# A nanobody against an EfeO-type cupredoxin-like protein

A lysine sits between two nearby prolines in a loop of the target, an EfeO-type cupredoxin-like domain-containing protein from Pseudomonadota. It offers a partner both a charged tip and a long hydrocarbon stem. A loop bearing two arginines and an alanine-rich stretch near the N terminus complete the site.

Target sequence: MFPTALVLALFLATGPAQAADPELSLVIKNHRFEPAELRVPAGRRVKLSVHNQDATPEEFDSFSLNREKVIPGGSRATIFIGPLKPGTYEFIGEYNAATAKGVVIAE

The binder is a nanobody (VHH) of 113 residues, which starts as: EVQLVESGGGVVQPGGSLRLSCVASRIDVSTDWMAWYRQTPGNQRDWLATIDDDGNTYYADSVKGRFTVSRDNAKNTVYLQMNSLRPEDTALYYCRDEDYDYWGQGTLVTVSS

Co-folded model of the target and the binder:
């Protein structure tokens, strides 16, 4: 069961223009996140574009970010995080927790 | 359902001040992260300021020191006090609930001599 956060797709024809949320890239490769440390601005919503380059699925999972998302092998996903207070927020790859680890640093 | 209604926009001379209001319904502004954005024609909406659930505030460099975000929980309202306005502040101003990604319909601010 996917925890469906608000999936409100803004359709271009009828809604307001999209915000210029900061966007960062995250790659899953060899059961690890690259980079393992993401720096984001505090107080702003941030878009993570995740590309799982492994053939096997992975789950971006973070209690402190209140996010979990399965990304099938070879697939891309978008994960929105924040806004965050200044601090450090850990995340793991649930399927490969021994190697797939990272942090988000909000400043 | 959820509504955010901005008001307080208008025409003002450079150097002037305006206070924008965002009245919320069916959400509680005291528990949510609330933000102000603005948009000029042909551009994406630019972030200006956020107020978090504890009352901490965050500002874009372009408005820091001139704009102040605040809220009145009793009125379920978020404010943007805009001082020292410049022609480049002319835009449609939007309130956003960052927790649920809800937007108001905007209020127009024109800074013109």
């Amino acid at each position: 069961m996917f925890p469906t956060a608000l999936v409100l797709a803004l359709f271009l024809a009828t809604g307001p223009a999209q915000a210029a949320d900061p966007e960062l890239s995250l790659v899953i490769k060899n059961h690890r996140f690259e980079p393992a440390e993401l720096r984001v601005p505090a107080g702003r919503r941030v878009k993570l574009s995740v590309h799982n380059q492994d053939a096997t699925p992975e789950e971006f999972d973070s209690f402190s970010l209140n996010r979990e998302k399965v990304i099938p092998g070879g697939s891309r996903a978008t994960i929105f995080i924040g806004p965050l207070k200044p601090g450090t927020y850990e995340f793991i790859g649930e399927y490969n927790a021994a190697t797939a680890k990272g942090v988000v640093i909000a400043e | 359902e959820v509504q955010l209604v901005e008001s307080g926009g208008g025409v003002v001379q450079p150097g002037g001040s305006l206070r924008l209001s965002c009245v919320a319904s069916r959400i509680d502004v005291s528990t949510d992260w609330m933000a102000w954005y603005r948009q000029t024609p042909g551009n994406q909406r630019d972030w200006l300021a956020t107020i978090d659930d504890d009352g901490n505030t965050y500002y874009a460099d372009s408005v820091k020191g001139r704009f102040t975000v605040s809220r009145d929980n009793a009125k379920n309202t978020v404010y943007l006090q805009m001082n020292s306005l410049r022609p480049e502040d002319t835009a449609l101003y939007y309130c956003r609930d960052e927790d649920y990604d809800y937007w108001g319909q905007g209020t127009l601010v024109t800074v013109s001599s």

Every structure and every verdict on binding here is computed, not measured. Numbering runs sequentially along each chain and follows no antibody scheme. Each variant is made from, and compared with, the best design so far, called the working design.

## The aromatic residues at positions 33 and 58

The first mutation is Trp33 to Leu, in the binder's CDR1, where the tryptophan lies against target Pro83, Leu84 and Lys85. The variant scores far below the working design. No reliable pose emerges, which suggests that a hydrophobic side chain is not enough without a flat ring.

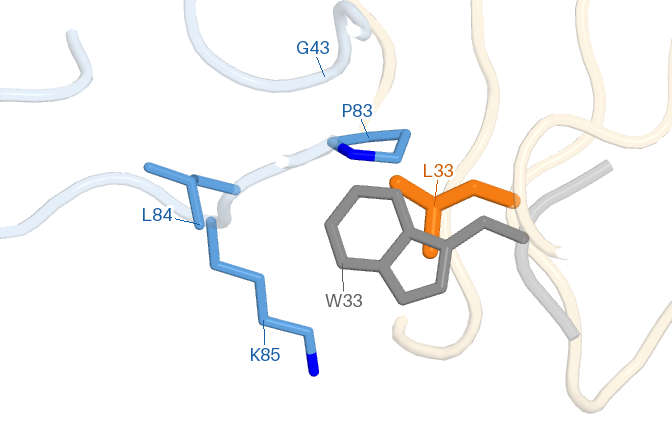
Trp33 to Leu, with the old side chain in gray, the new one in orange, and target Gly43, Pro83, Leu84 and Lys85 in blue. Only one of the repeated predictions is pictured each time, with dashes for its possible hydrogen bonds; some don't hold up in repeat predictions, and the text doesn't count them.

In CDR2, Tyr58 to Gln replaces a ring that rests on target Ala42 and Gly43. Predicted binding is greatly reduced, and the binder's placement becomes uncertain. Such small target residues leave their backbone accessible, and a ring probably covers it better than a flexible amide does.

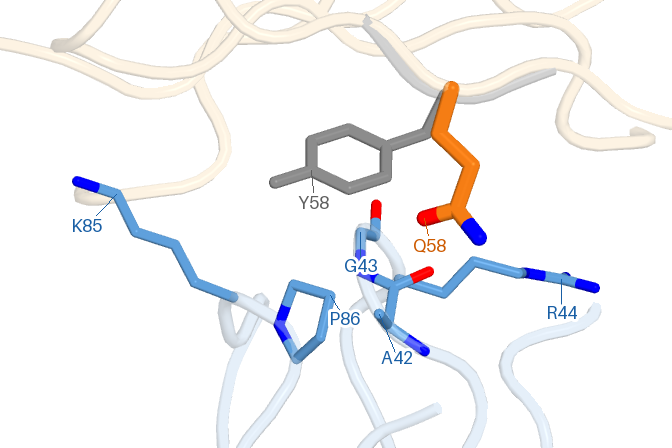
Tyr58 to Gln, overlaid on the earlier pose, with target Ala42, Gly43, Arg44, Lys85 and Pro86.

Tyr58 to Lys puts a long, positive side chain over the same two residues. The result is a large predicted loss, with no dependable model of the complex. Repulsion from target Lys85 might add to the cost of losing the ring.

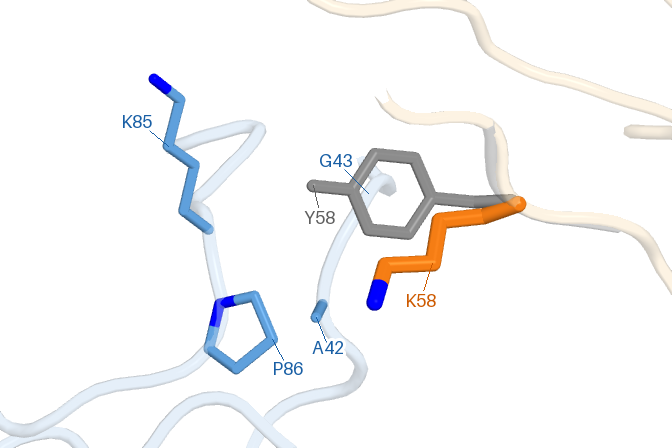
Tyr58 to Lys, overlaid on the earlier pose, with target Ala42, Gly43, Lys85 and Pro86.

Tyr58 to Ile offers target Ala42 and Gly43 a purely hydrophobic partner. It scores far below the working design and cannot be placed with confidence. Polarity alone therefore seems unlikely to explain the glutamine and lysine results.

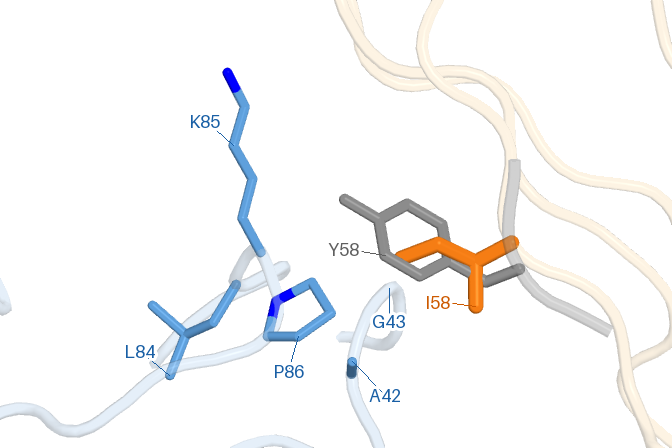
Tyr58 to Ile, with target Ala42, Gly43, Leu84, Lys85 and Pro86.

Back in CDR1, Trp33 to Asp trades the ring on target Pro83, Leu84 and Lys85 for a short acid. This is expected to hurt badly, and the pose is unresolved. Any attraction to the lysine apparently cannot repay the lost packing.

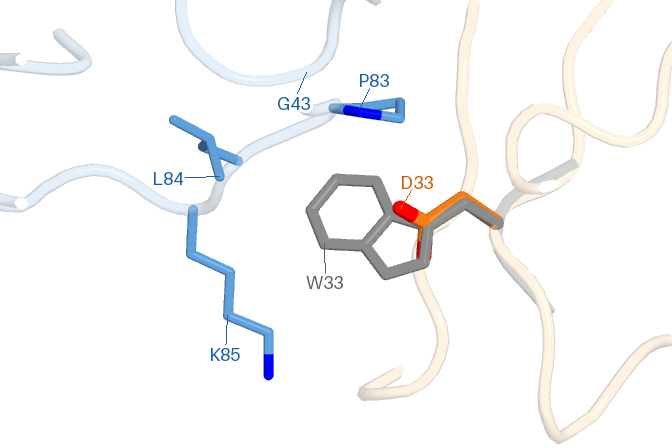
Trp33 to Asp, overlaid on the earlier pose, with target Gly43, Pro83, Leu84 and Lys85.

Tyr58 to Leu brings another aliphatic shape to target Ala42 and Gly43, branched farther from the backbone than isoleucine. Predicted binding is again sharply reduced, without a trustworthy pose. Four replacements of differing chemistry now point to the ring as the missing feature.

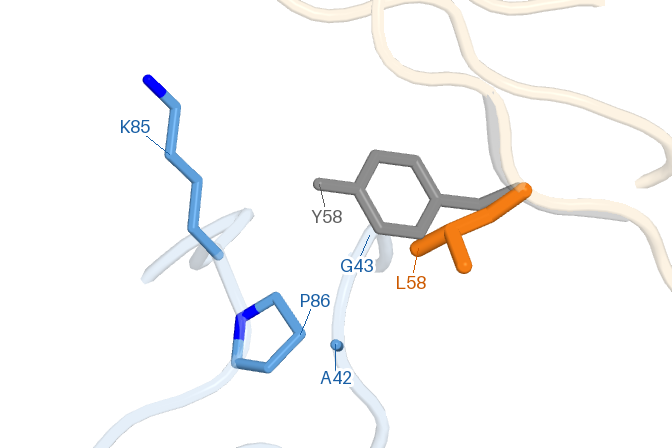
Tyr58 to Leu, overlaid on the earlier pose, with target Ala42, Gly43, Lys85 and Pro86.

## CDR3, CDR2 and the target's charged residues

Asp99 to Asn removes a negative charge from a CDR3 residue that has no consistent contact with the target. Predicted binding is improved, and this variant becomes the working design. Asn99 has no regular partner either, so the contacts do not explain the gain. An effect on the loop's charge or shape is possible.

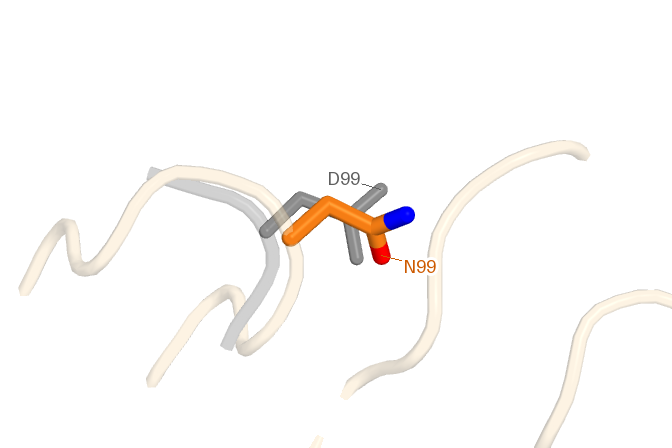
Asp99 to Asn, with no target residue near enough to be drawn.

Binder Arg96, also in CDR3, forms a salt bridge with target Asp21 while sitting near the like charge of target Arg45. The mutation Arg96 to His gives a large predicted loss. The pose shifts, and the histidine only grazes target Arg45. Binder Asp101 loses its packing on that arginine, while the binder's own Arg45, in the framework, comes to rest on target Pro16. Histidine is probably too short and too seldom charged to keep the bridge.

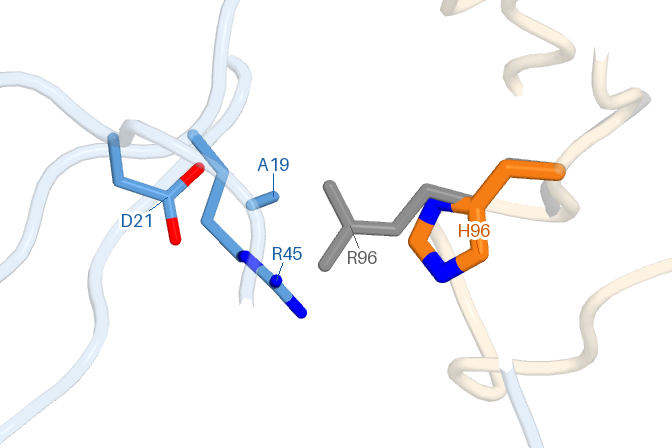
Arg96 to His, with target Ala19, Asp21 and Arg45.

Tyr58 to Trp enlarges the ring over target Ala42 and Gly43. The variant scores below the working design, a milder loss than with the nonaromatic replacements. Tryptophan still covers both residues, but the binder moves. An aromatic face seems to preserve the contact, with tyrosine the better fit.

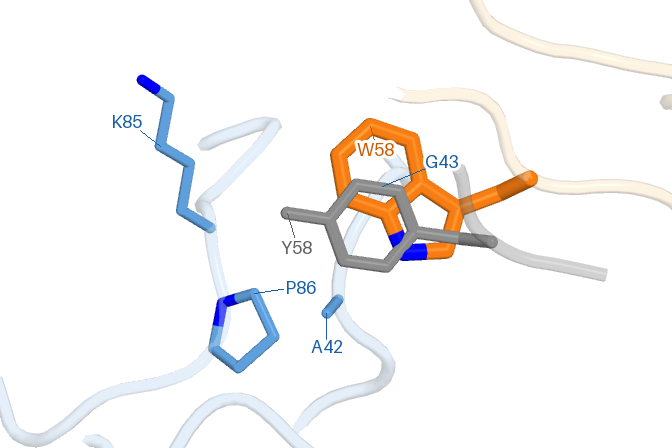
Tyr58 to Trp, with target Ala42, Gly43, Lys85 and Pro86.

Asp52 to Asn neutralizes a CDR2 residue that only brushes target Lys85. Predicted binding is greatly reduced, and no clear pose remains. So light a contact hardly accounts for this. Asp52 may contribute to an acidic patch with binder Asp53 and Asp54, which form salt bridges to the lysine, or it may help shape their loop.

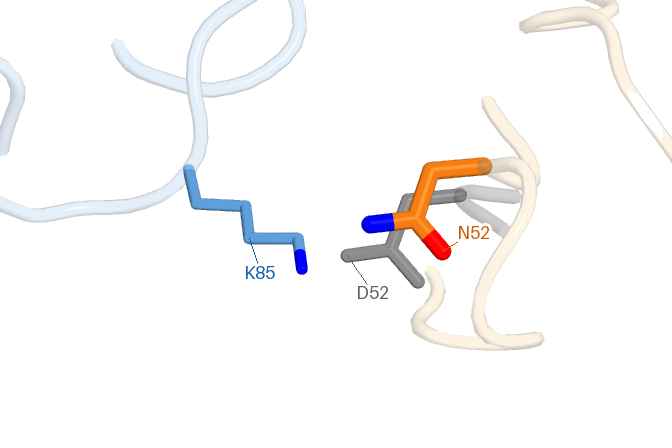
Asp52 to Asn, with target Lys85.

In CDR3, Asp101 to Pro alters a residue that leans on target Arg45 and, in the starting design, also forms a salt bridge with it. The variant scores far below the working design and has no reliable placement. Proline both removes the charge and constrains the backbone, and either could be responsible.

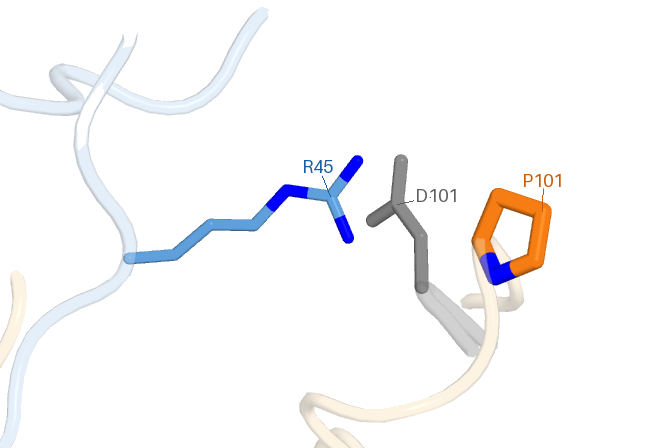
Asp101 to Pro, overlaid on the earlier pose, with target Arg45.

Asp101 to Arg reverses the charge beside target Arg45. This too is expected to hurt severely, and it leaves the pose in doubt. With binder Arg96 already near that arginine, another positive group is plausibly repelled. Both results at position 101 fit a preference for an acid.

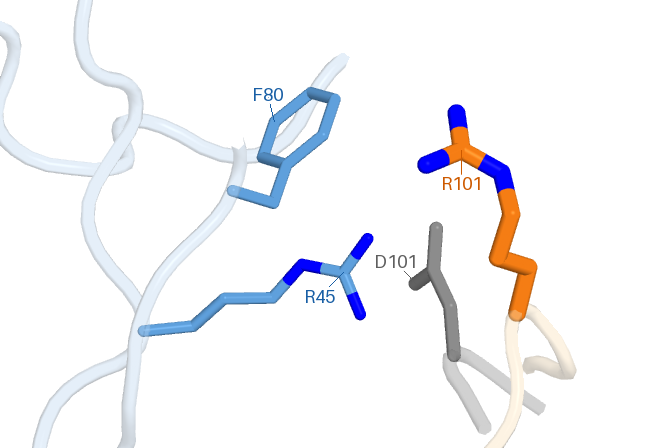
Asp101 to Arg, overlaid on the earlier pose, with target Arg45 and Phe80.

Asn99 to Gln lengthens, by one carbon, a binder side chain with no lasting target contact. Predicted binding is essentially unchanged, so the working design keeps Asn99. Glutamine finds no steady partner, and either neutral amide appears acceptable here.

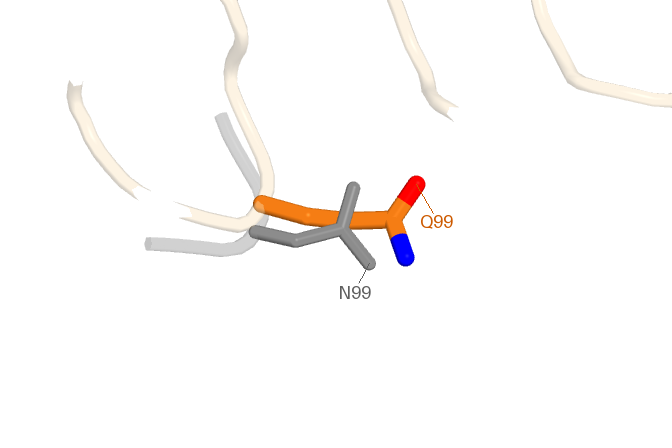
Asn99 to Gln, with no target residue near enough to be drawn.

Thr50 to Glu changes a CDR2 residue that sits against target Gly43 and hydrogen-bonds to its backbone. The outcome is a predicted loss. The binder takes a different pose, in which Glu50 forms salt bridges with target Arg45 and Arg67. The longer, charged side chain probably cannot fit where threonine does. New salt bridges need not mean a better design when the rest of the interface has to move.

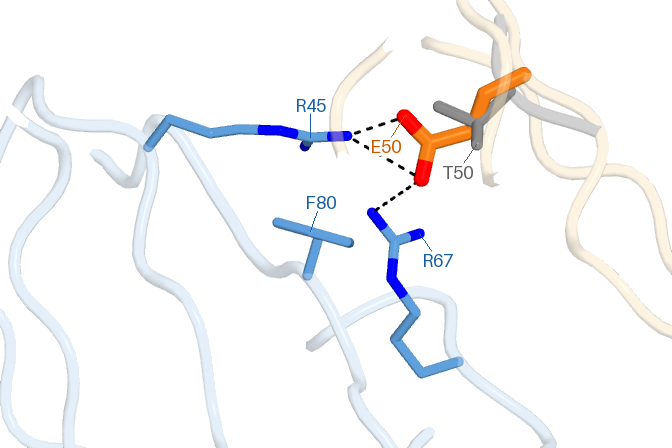
Thr50 to Glu, with the old binder overlaid on the new pose, beside target Arg45, Arg67 and Phe80.

Arg96 to Asn removes the binder charge that pairs with target Asp21 and lies close to target Arg45. The variant scores far below the working design, with no convincing pose. Together with the histidine result, this suggests that arginine's reach and salt bridge outweigh any repulsion.

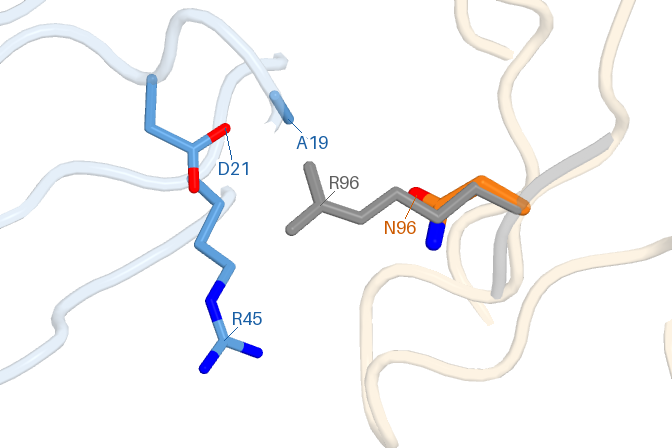
Arg96 to Asn, overlaid on the earlier pose, with target Ala19, Asp21 and Arg45.

Asp52 to Glu keeps the negative charge at the edge of target Lys85 but extends it by one carbon. A large predicted loss follows, and the complex cannot be modelled confidently. Since asparagine keeps the size and glutamate keeps the charge, this position appears to need both at once.

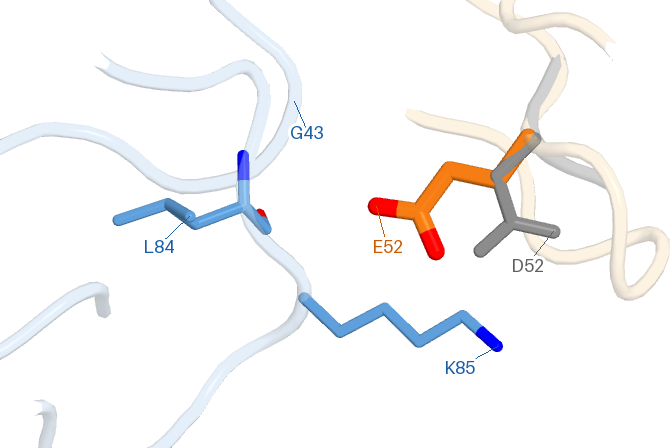
Asp52 to Glu, overlaid on the earlier pose, with target Gly43, Leu84 and Lys85.

## CDR1 and the loop around target Pro83

Trp33 to Phe sets a smaller ring where the working design touches target Gly43, Pro83, Leu84 and Lys85. The variant scores above the working design and replaces it, carrying Asn99 along. Phenylalanine keeps the same partners, while binder Tyr58 gains packing on target Pro86 and binder Asn99 reaches target Pro83. The compact ring may let the neighboring loops settle closer while still presenting a flat face.

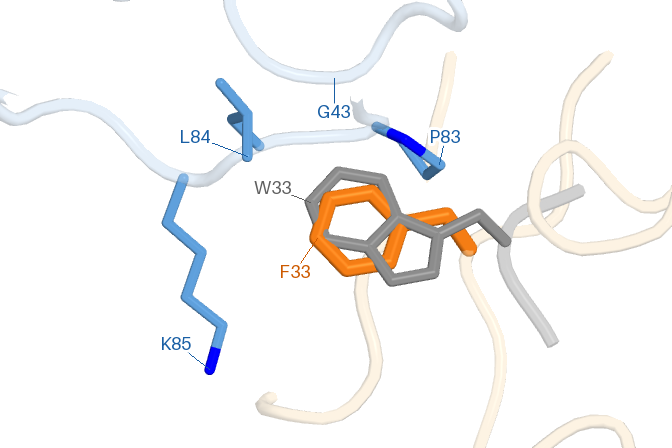
Trp33 to Phe, with target Gly43, Pro83, Leu84 and Lys85.

Phe33 to Ala cuts the side chain on that same patch down to a methyl group. Predicted binding is greatly reduced. Ala33 touches only target Pro83, the pose shifts, and binder Asn99 loses its contact with that proline. Shrinking this residue seems useful only while a ring remains.

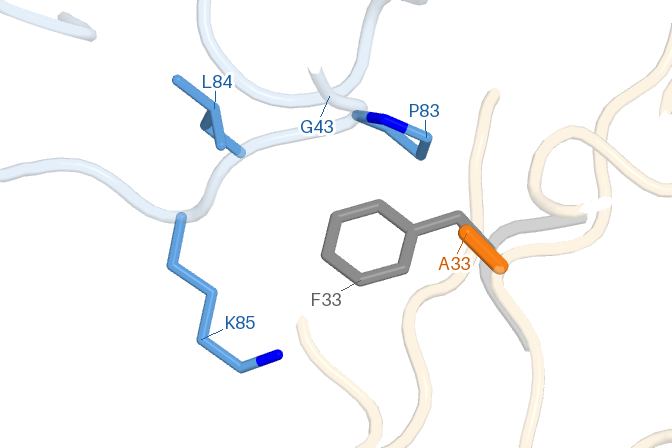
Phe33 to Ala, with target Gly43, Pro83, Leu84 and Lys85.

Thr31 to Gly removes a CDR1 side chain that makes no persistent contact with the target. The variant scores about level with the working design, which keeps Thr31. The pose shifts, but glycine has no steady contact either, so this side chain probably contributes little.

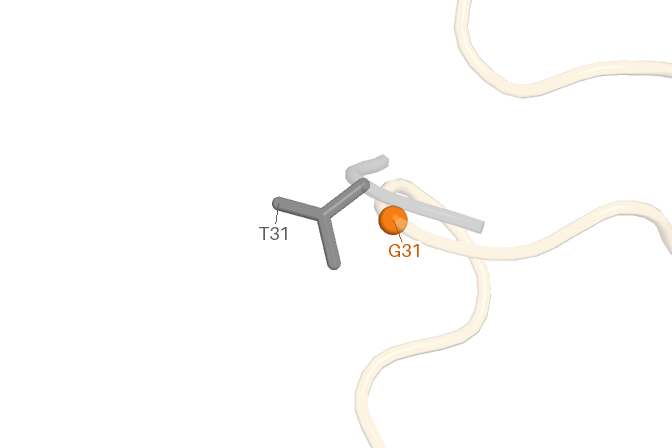
Thr31 to Gly, with no target residue near enough to be drawn.

## The interface as a whole

The best design overall carries two mutations, Asp99 to Asn and Trp33 to Phe. It scores far above the starting design, and its interface is predicted with moderate confidence.

Final sequence: EVQLVESGGGVVQPGGSLRLSCVASRIDVSTDFMAWYRQTPGNQRDWLATIDDDGNTYYADSVKGRFTVSRDNAKNTVYLQMNSLRPEDTALYYCRDENYDYWGQGTLVTVSS

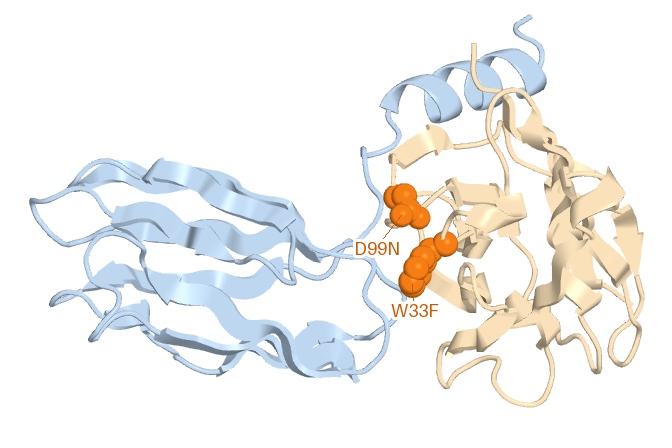
The whole final complex, with the target in pale blue, the binder in pale orange and the side chains that differ from the start as orange spheres.

For this target, the predictions favor two aromatic rings on the binder. Phenylalanine does best at position 33, against target Gly43 and Pro83 through Lys85, and tyrosine does best at 58, over target Ala42, Gly43 and Pro86. Tryptophan comes second at both, and every nonaromatic replacement tried brings a large predicted loss.

Around the rings, the predictions favor precisely placed polar groups on the binder: Arg96 reaching target Asp21, a small Thr50 bonded to the backbone of target Gly43, and aspartate at 52 and 101. The final model also has binder Asp53 and Asp54 paired with target Lys85, framework Trp47 against target Arg44, and backbone hydrogen bonds from framework Arg45 to target Gln18 and Ala20, although no variant tests these.

There is more freedom at binder position 99, where either neutral amide serves, and at 31, which tolerates glycine. The changes to avoid, by these predictions, are removing either ring, replacing Arg96 with a short neutral residue, neutralizing or lengthening Asp52, putting proline or arginine at 101, and placing a long acid at 50.